The target is a DUF427 domain-containing protein. Its binding site spans strands and loops that mix aromatic and charged side chains, and the binder is an antibody Fv made of VH and VL.

Target: MAKAVWKGATLAESDRYEVVEGNVYFPPEALNQAYFQPSDTHTVCGWKGTASYYPIVVNGEVNRDAAWYYPDPKPAAANIKGYVAFWRGVQVTR

Starting design: VH: QITLKESGPTLVKPTQTLTLTCTVSGFSLTTNSINWIRQPPGKALEWLGVIYYHLIKWYNAAFMSRLTITKDNSKNQVVLTMNNMDPVDTATYYCARSLIVIPLAFLGYWGQGTLVTVSS VL: DIQMTQSPSSLSASVGDRVTITCKASQDISHAIAWYQQKPGKAPKLLIYDNTVRNTGVPDRFSGSGYGTDFTFTISSLQPEDIATYFCQQVAASPLTFGQGTKLEIK

This is the structural model for those sequences.
């Protein structure tokens, strides 16, 4: 069971996840959608493709771009298509 | 303790092939990627490329026709090969590793660098 | 490729002065910027990553700010050991690209 928590809120929880480069990637259906907002931020990884981001909002507090995912990954990262990973102080346990 | 160290020839003649070895310690190449960067004397740093932990490589387009990066996980070594060296390729060459558990390649760990001079 | 244009190219300041260096990115890179210090004959040292986060062991007189295309690196009170070249780097897209550097001298 993998779990992502920030400021007491469970952002994601799943028995099913991938681990890539030491990061836990949660399936999109495991997200608690109420805590996520859209972002126009994009970055490019050479082998995974273009990353998109979500700000996390908990009780009015914003953690800018604290989650990332690959909506259209390159072939070597096909197993994490749409899966979401966390950084910037989000606690991830498994 | 994390360390990286570049080794190889310090003098190369024009048209020859440069081979540099980055030897790492304190972390595993099976879980970490290695970048190569160079710095011509008095000039800006230039990123050359990266070899990822699963052997996928990504090269700067400006160098990719003559650049190869390989590794040997059991020897803790990453090898840079650059063909057809020219005097403009004179630079200090560095290998570097990014920080872990973040989505972006911030280069937190650098080797000391090795100056390679290309001249007749 | 994303260009990083750094200003000024050189700077002379006194101990205790506040020093400001800027970088402009040719396109929006959000927070995806790092700042490095390089002393003569040494490898670059990562000071600031993700725009505002100080790396381990970096004194709090060093800071970064900005967003999008305009970024600022600040030394709040210059020390003698801060003589170095400072440069920014974007990590938003390959190829990774660096500013040309700012050479900082003590008068």
């Amino acid at each position: 069971m993998a779990k992502a928590v920030w400021k007491g809120a469970t952002l994601a929880e799943s028995d099913r996840y991938e681990v890539v480069e030491g990061n836990v990637y949660f399936p999109p259906e495991a997200l608690n959608q109420a805590y996520f907002q859209p972002s126009d931020t994009h970055t490019v990884c050479g082998w995974k493709g273009t990353a998109s981001y979500y700000p996390i909002v908990v009780n009015g507090e914003v953690n800018r771009d604290a989650a990332w995912y690959y909506p259209d990954p390159k072939p070597a990262a096909a197993n994490i298509k749409g899966y979401v990973a966390f950084w910037r102080g989000v606690q991830v346990t498994r | 303790q994390i360390t990286l160290k570049e080794s190889g020839p310090t003098l190369v003649k024009p048209t020859q092939t440069l081979t540099l070895t980055c030897t790492v310690s304190g972390f595993s190449l099976t879980t970490n990627s290695i970048n190569w960067i160079r710095q011509p004397p008095g000039k800006a740093l230039e990123w050359l490329g990266v070899i990822y932990y699963h052997l996928i490589k990504w090269y700067n387009a400006a160098f990719m026709s003559r650049l190869t990066i390989t590794k040997d996980n059991s020897k803790n070594q990453v090898v840079l090969t650059m063909n057809n060296m020219d005097p403009v390729d004179t630079a200090t060459y560095y290998c570097a590793r990014s920080l872990i558990v973040i989505p972006l390649a911030f280069l937190g760990y650098w080797g000391q660098g090795t100056l390679v001079t290309v001249s007749s | 490729d994303i260009q990083m244009t750094q200003s000024p190219s050189s700077l002379s300041a006194s101990v205790g002065d506040r020093v400001t260096i800027t970088c402009k990115a040719s396109q929006d890179i959000s927070h995806a910027i790092a700042w490095y210090q390089q002393k003569p004959g040494k490898a670059p040292k990562l000071l600031i990553y993700d725009n505002t986060v100080r790396n381990t062991g970096v004194p709090d007189r060093f800071s970064g700010s900005g967003y999008g295309t305009d970024f600022t690196f600040t030394i709040s009170s210059l020390q003698p050991e801060d003589i170095a070249t400072y440069f920014c780097q974007q990590v938003a897209a390959s190829p990774l690209t660096f500013g040309q550097g700012t050479k900082l001298e003590i008068k």

Numbering is sequential along each chain rather than by an antibody scheme. At the start, CDR-H2 gathers around target W47, CDR-H3 meets target W68 and W87, and VL reaches target R64 and R88. All structures and binding effects here are computed, and none is measured.

Problem: What does the first trial, VH P103→Y in CDR-H3, do?

Solution: It gives a predicted loss, so proline stays. Proline rests against target W68 and W87, whereas the tyrosine variant cannot be placed reliably. The larger ring may be hard to accommodate there.

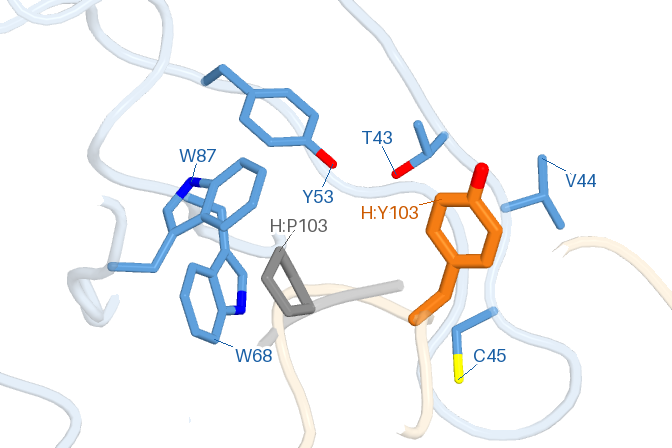
VH P103→Y, with the old side chain in gray, the new one in orange and target residues, including Y53, W68 and W87, in blue. These views use one predicted model apiece and draw its polar contacts as dashes; the text counts only contacts that most of the models share.

Problem: How does VH Y53→F in CDR-H2 fare?

Solution: The modelled interaction gets stronger, and the mutation is kept. Both rings lie against target E21 and W47. The hydroxyl therefore seems dispensable, though the unchanged contacts do not explain why removing it helps.

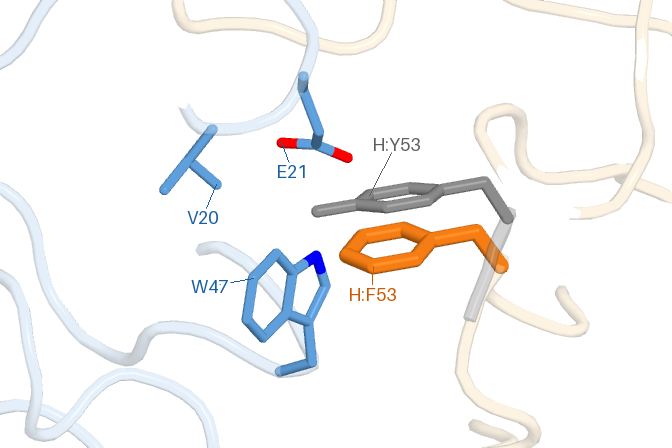
VH Y53→F beside target V20, E21 and W47.

Problem: What comes of VH L55→G in the same loop?

Solution: A predicted gain adds it to the best design so far. Neither residue makes lasting contact with the target, so the cause may be indirect. Glycine allows backbone angles that leucine disfavors, which could help the loop settle.

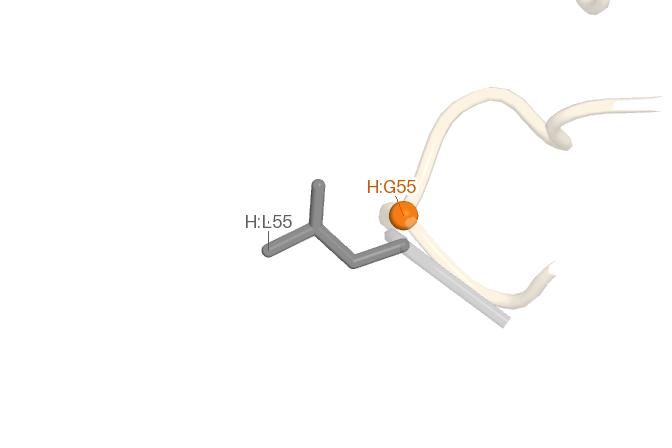
VH L55→G, with no target residue near enough to draw.

Problem: What is the effect of VL S30→M in CDR-L1?

Solution: Predicted binding weakens, and serine remains. Both residues touch target T41, so the longer, greasier methionine finds no new partner. The contacts leave the loss itself unexplained.

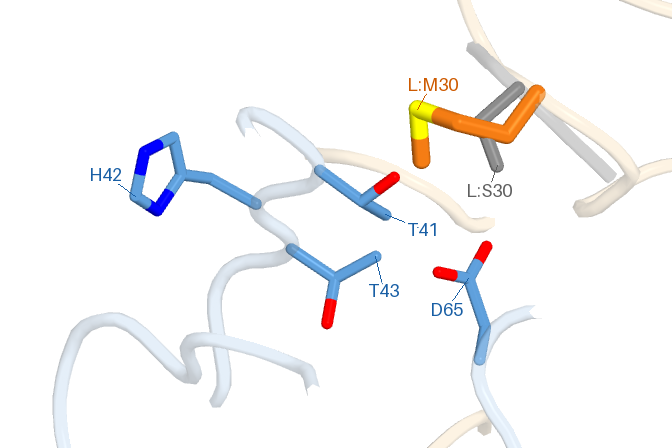
VL S30→M near target T41, H42, T43 and D65.

Problem: What happens with VH Y52→V in CDR-H2?

Solution: The predicted loss is large, and tyrosine stays. It lies against target G46 and W47 and hydrogen-bonds to the G46 backbone. Valine, which yields no dependable structure, is probably too short to cover this loop and has no hydroxyl to offer.

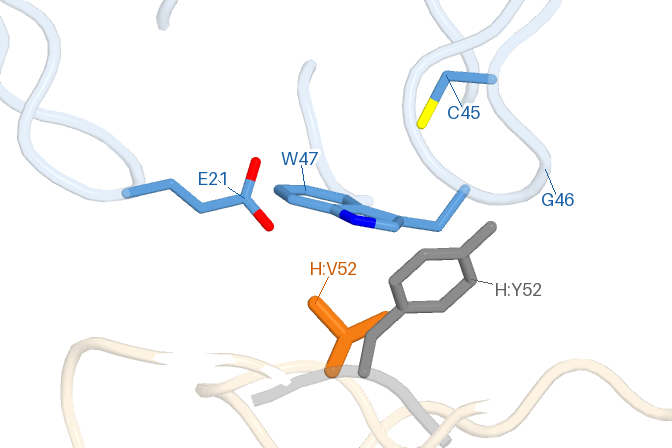
VH Y52→V with target E21, C45, G46 and W47.

Problem: And VH Y52→R at that position?

Solution: The modelled interaction gets much weaker, so arginine is dropped. Its placement is uncertain. Although it has reach and can donate hydrogen bonds, its flexible, charged side chain seems a poor substitute for a ring against target G46 and W47.

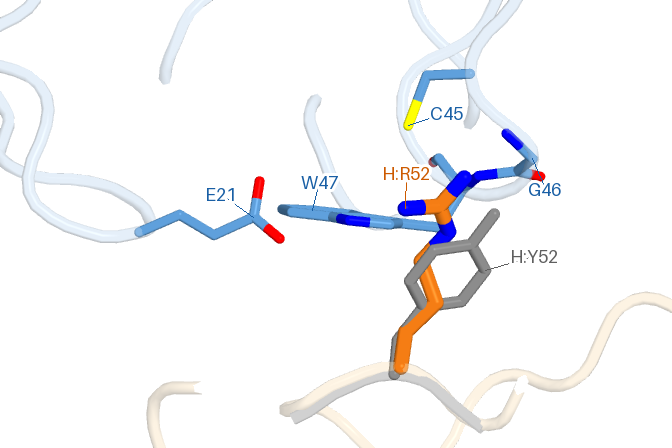
VH Y52→R laid onto the earlier design's pose, beside target E21, G46 and W47.

Problem: How does VH P103→I in CDR-H3 compare with the best design so far?

Solution: Predicted binding is about the same, and proline is retained. In this design proline touches target Y53, W68 and W87, and isoleucine does likewise. This aromatic patch apparently does not require proline's ring.

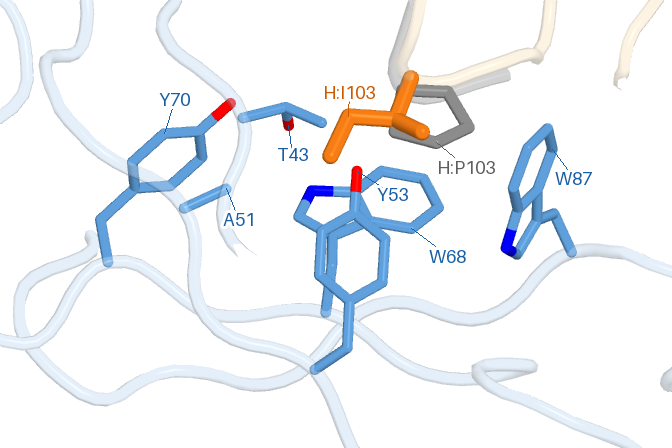
VH P103→I among target Y53, W68, Y70 and W87.

Problem: What does VH H54→F do in CDR-H2?

Solution: It brings a large predicted loss and is set aside. Histidine leans on target W47, but the phenylalanine variant has no trustworthy bound arrangement. Its somewhat larger, nonpolar ring may fit the space poorly.

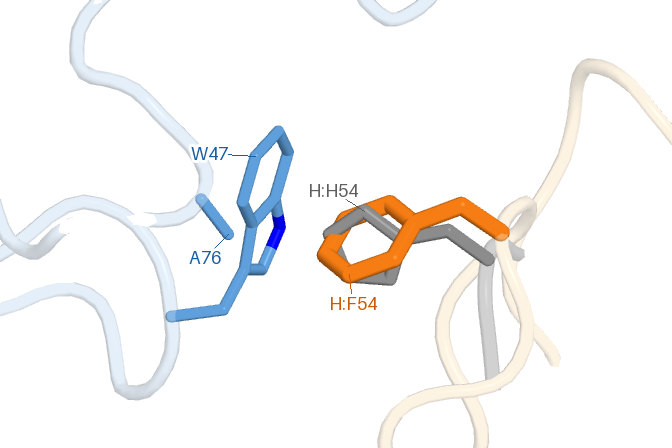
VH H54→F beside target W47 and A76.

Problem: What about VH H54→I?

Solution: The modelled interaction holds about level, so histidine stays. Isoleucine keeps the contact with target W47, while elsewhere VL S30 gains a hydrogen bond to target T41. Since a nonpolar residue is tolerated, phenylalanine's trouble is more likely its shape.

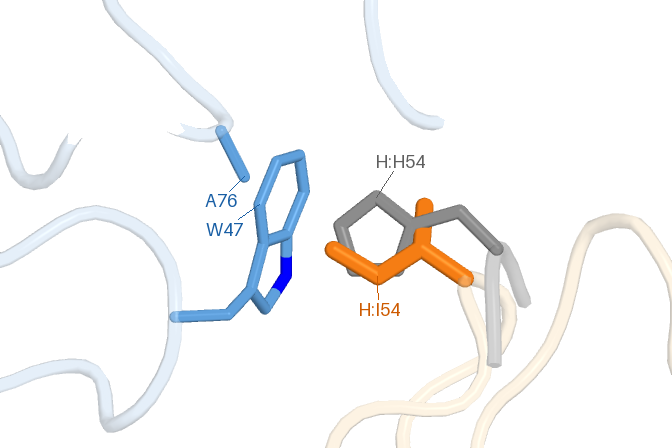
VH H54→I beside target W47 and A76.

Problem: Where does VH Y52→N in CDR-H2 lead?

Solution: It leads to a large predicted loss, and tyrosine is kept. The variant cannot be positioned with confidence. Asparagine can form hydrogen bonds, but probably cannot both reach the target G46 backbone and cover target W47 as tyrosine does.

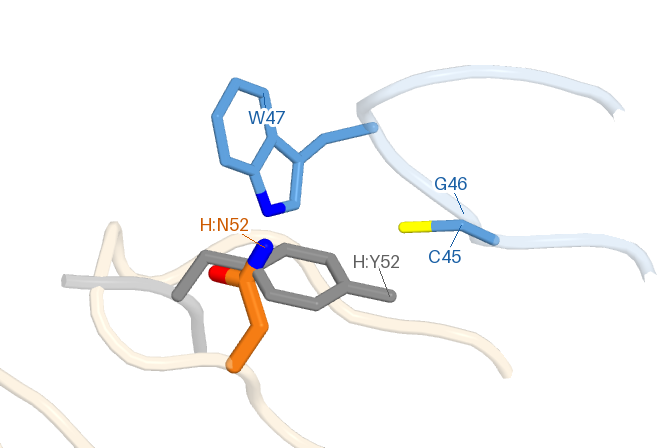
VH Y52→N with target C45, G46 and W47.

Problem: How does VH P103→L in CDR-H3 turn out?

Solution: The modelled interaction gets weaker, leaving proline in place. Leucine meets target Y53, W68 and W87, just as proline and isoleucine do, so the contacts cannot explain the difference. Branching farther from the backbone may make for a more awkward fit.

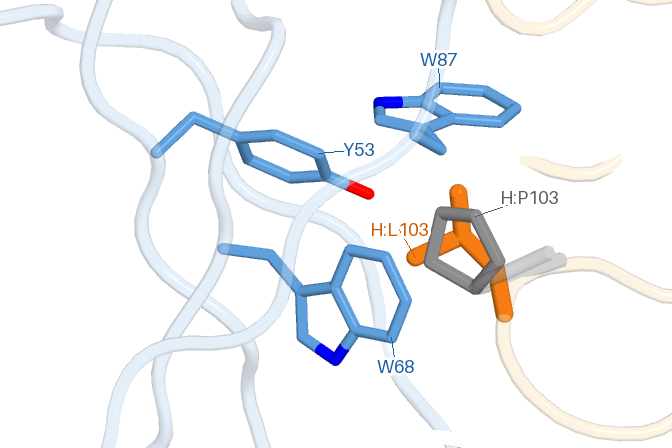
VH P103→L among target Y53, W68 and W87.

Problem: What follows from VL H31→E in CDR-L1?

Solution: The result is a predicted gain, and glutamate is carried forward. Histidine touches target W87 and R88 and hydrogen-bonds to the latter. Glutamate instead forms salt bridges with target R64 and R88, and matching their positive charge plausibly outweighs the lost packing.

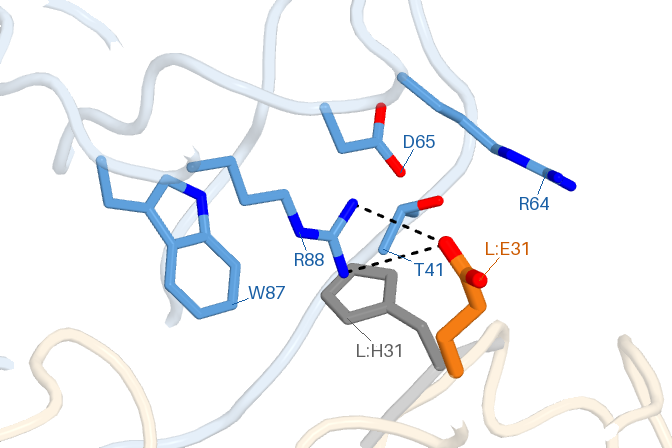
VL H31→E near target R64, W87 and R88.

Problem: How does the design respond to VH Y52→W in CDR-H2?

Solution: There is a predicted loss, so tyrosine remains. Tryptophan still sits against target G46 and W47 but lacks the hydrogen bond to the G46 backbone. The setback is milder than with valine, arginine or asparagine, suggesting that an aromatic face and the hydroxyl both contribute.

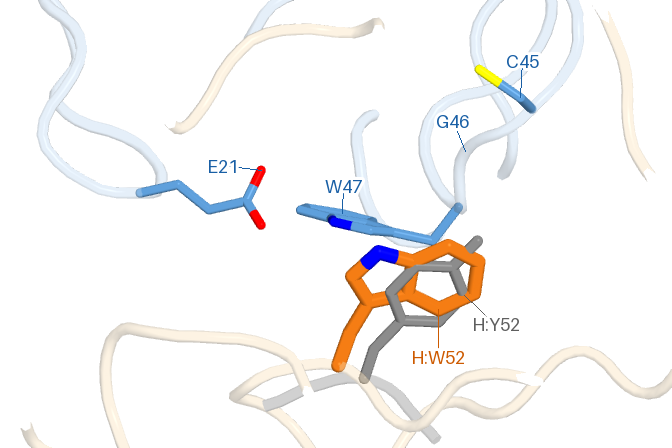
VH Y52→W with target E21, C45, G46 and W47.

Problem: What does VH P103→N change in CDR-H3?

Solution: Predicted binding is essentially unchanged, and proline stays. Asparagine hydrogen-bonds to target Y53, W68 and Y70 and still rests on W68, but gives up proline's packing against target Y53 and W87. These aromatic residues carry polar groups too, and bonding to them may offset what is lost.

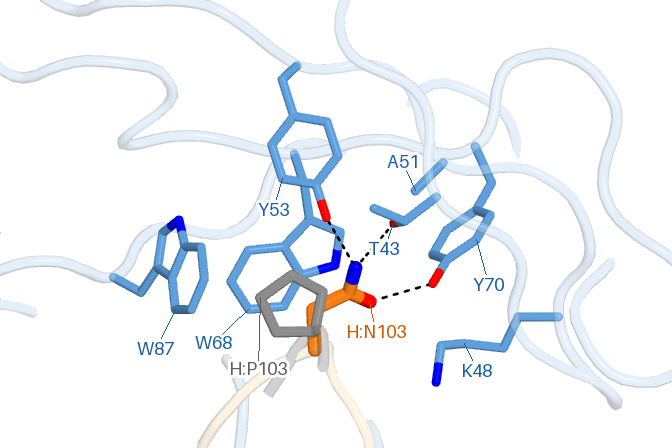
VH P103→N among target Y53, W68, Y70 and W87.

Problem: What happens next door, with VH I102→G?

Solution: The modelled interaction gets much stronger, making this the best design so far. Isoleucine touches target W68 going into this trial, whereas glycine hydrogen-bonds through its backbone to target N23. Removing the side chain probably gives the loop room or flexibility to approach that strand.

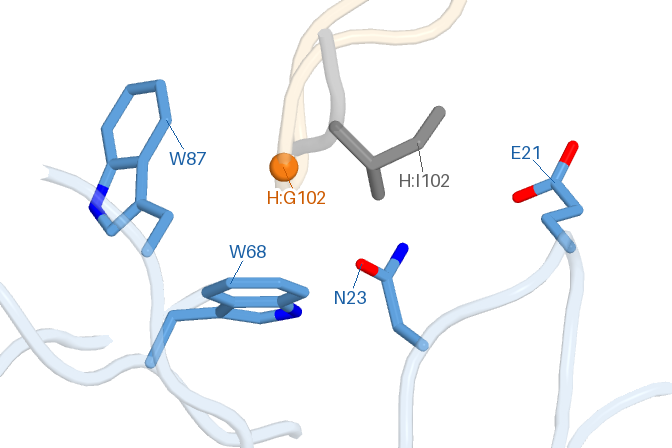
VH I102→G near target E21, N23, W68 and W87.

Problem: How does VL A92→Q in CDR-L3 fare?

Solution: The prediction is roughly even, so alanine is retained. Both residues make a backbone-to-backbone hydrogen bond with target V44. Glutamine also bonds to the target H42 backbone and touches target T43, but the cost of immobilizing a flexible polar side chain may cancel those additions.

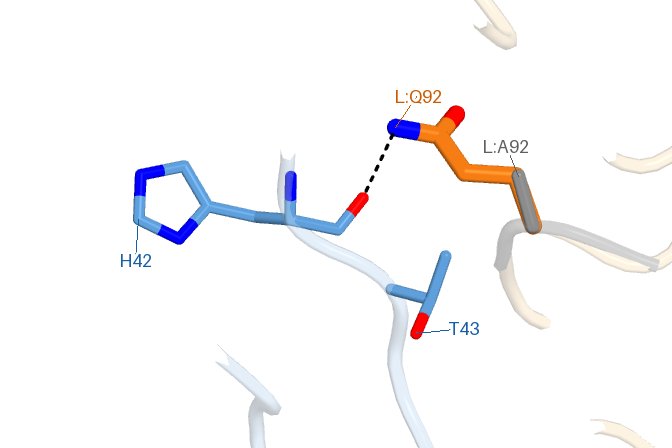
VL A92→Q beside target H42 and T43.

The best design overall combines VH Y53→F, L55→G and I102→G with VL H31→E. It shows a large predicted gain over the start, and its interface is modelled with confidence.

Final design: VH: QITLKESGPTLVKPTQTLTLTCTVSGFSLTTNSINWIRQPPGKALEWLGVIYFHGIKWYNAAFMSRLTITKDNSKNQVVLTMNNMDPVDTATYYCARSLIVGPLAFLGYWGQGTLVTVSS VL: DIQMTQSPSSLSASVGDRVTITCKASQDISEAIAWYQQKPGKAPKLLIYDNTVRNTGVPDRFSGSGYGTDFTFTISSLQPEDIATYFCQQVAASPLTFGQGTKLEIK

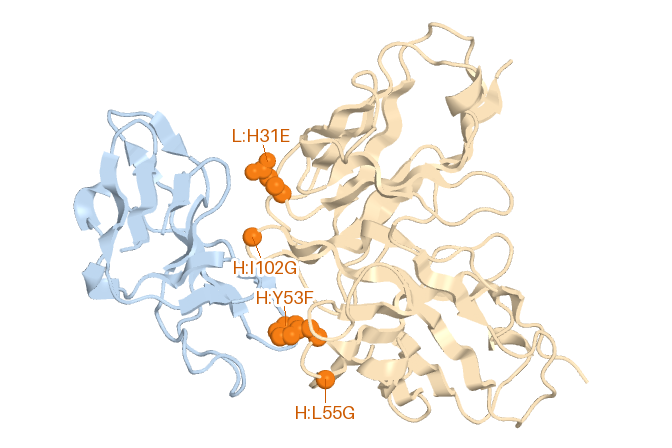
The final complex, with the target in pale blue, the binder in pale orange and side chains that differ from the start as orange spheres.

Around target G46 and W47, the predictions favor an aromatic CDR-H2. VH Y52 supplies both a ring and a hydrogen bond, supported by VH F53, H54, I56 and W58, with glycine preferred to leucine at VH 55. In CDR-H3, they favor glycine at VH 102, whose backbone reaches target N23, and proline, isoleucine or asparagine at VH 103, facing the aromatic patch around target W68.

On VL, they favor acidic side chains opposite the arginines, with VL E31 pairing with target R64 and R88 and VL D50 also meeting R88. The predicted losses argue against replacing VH Y52, and against phenylalanine at VH 54, tyrosine or leucine at VH 103, and methionine at VL 30.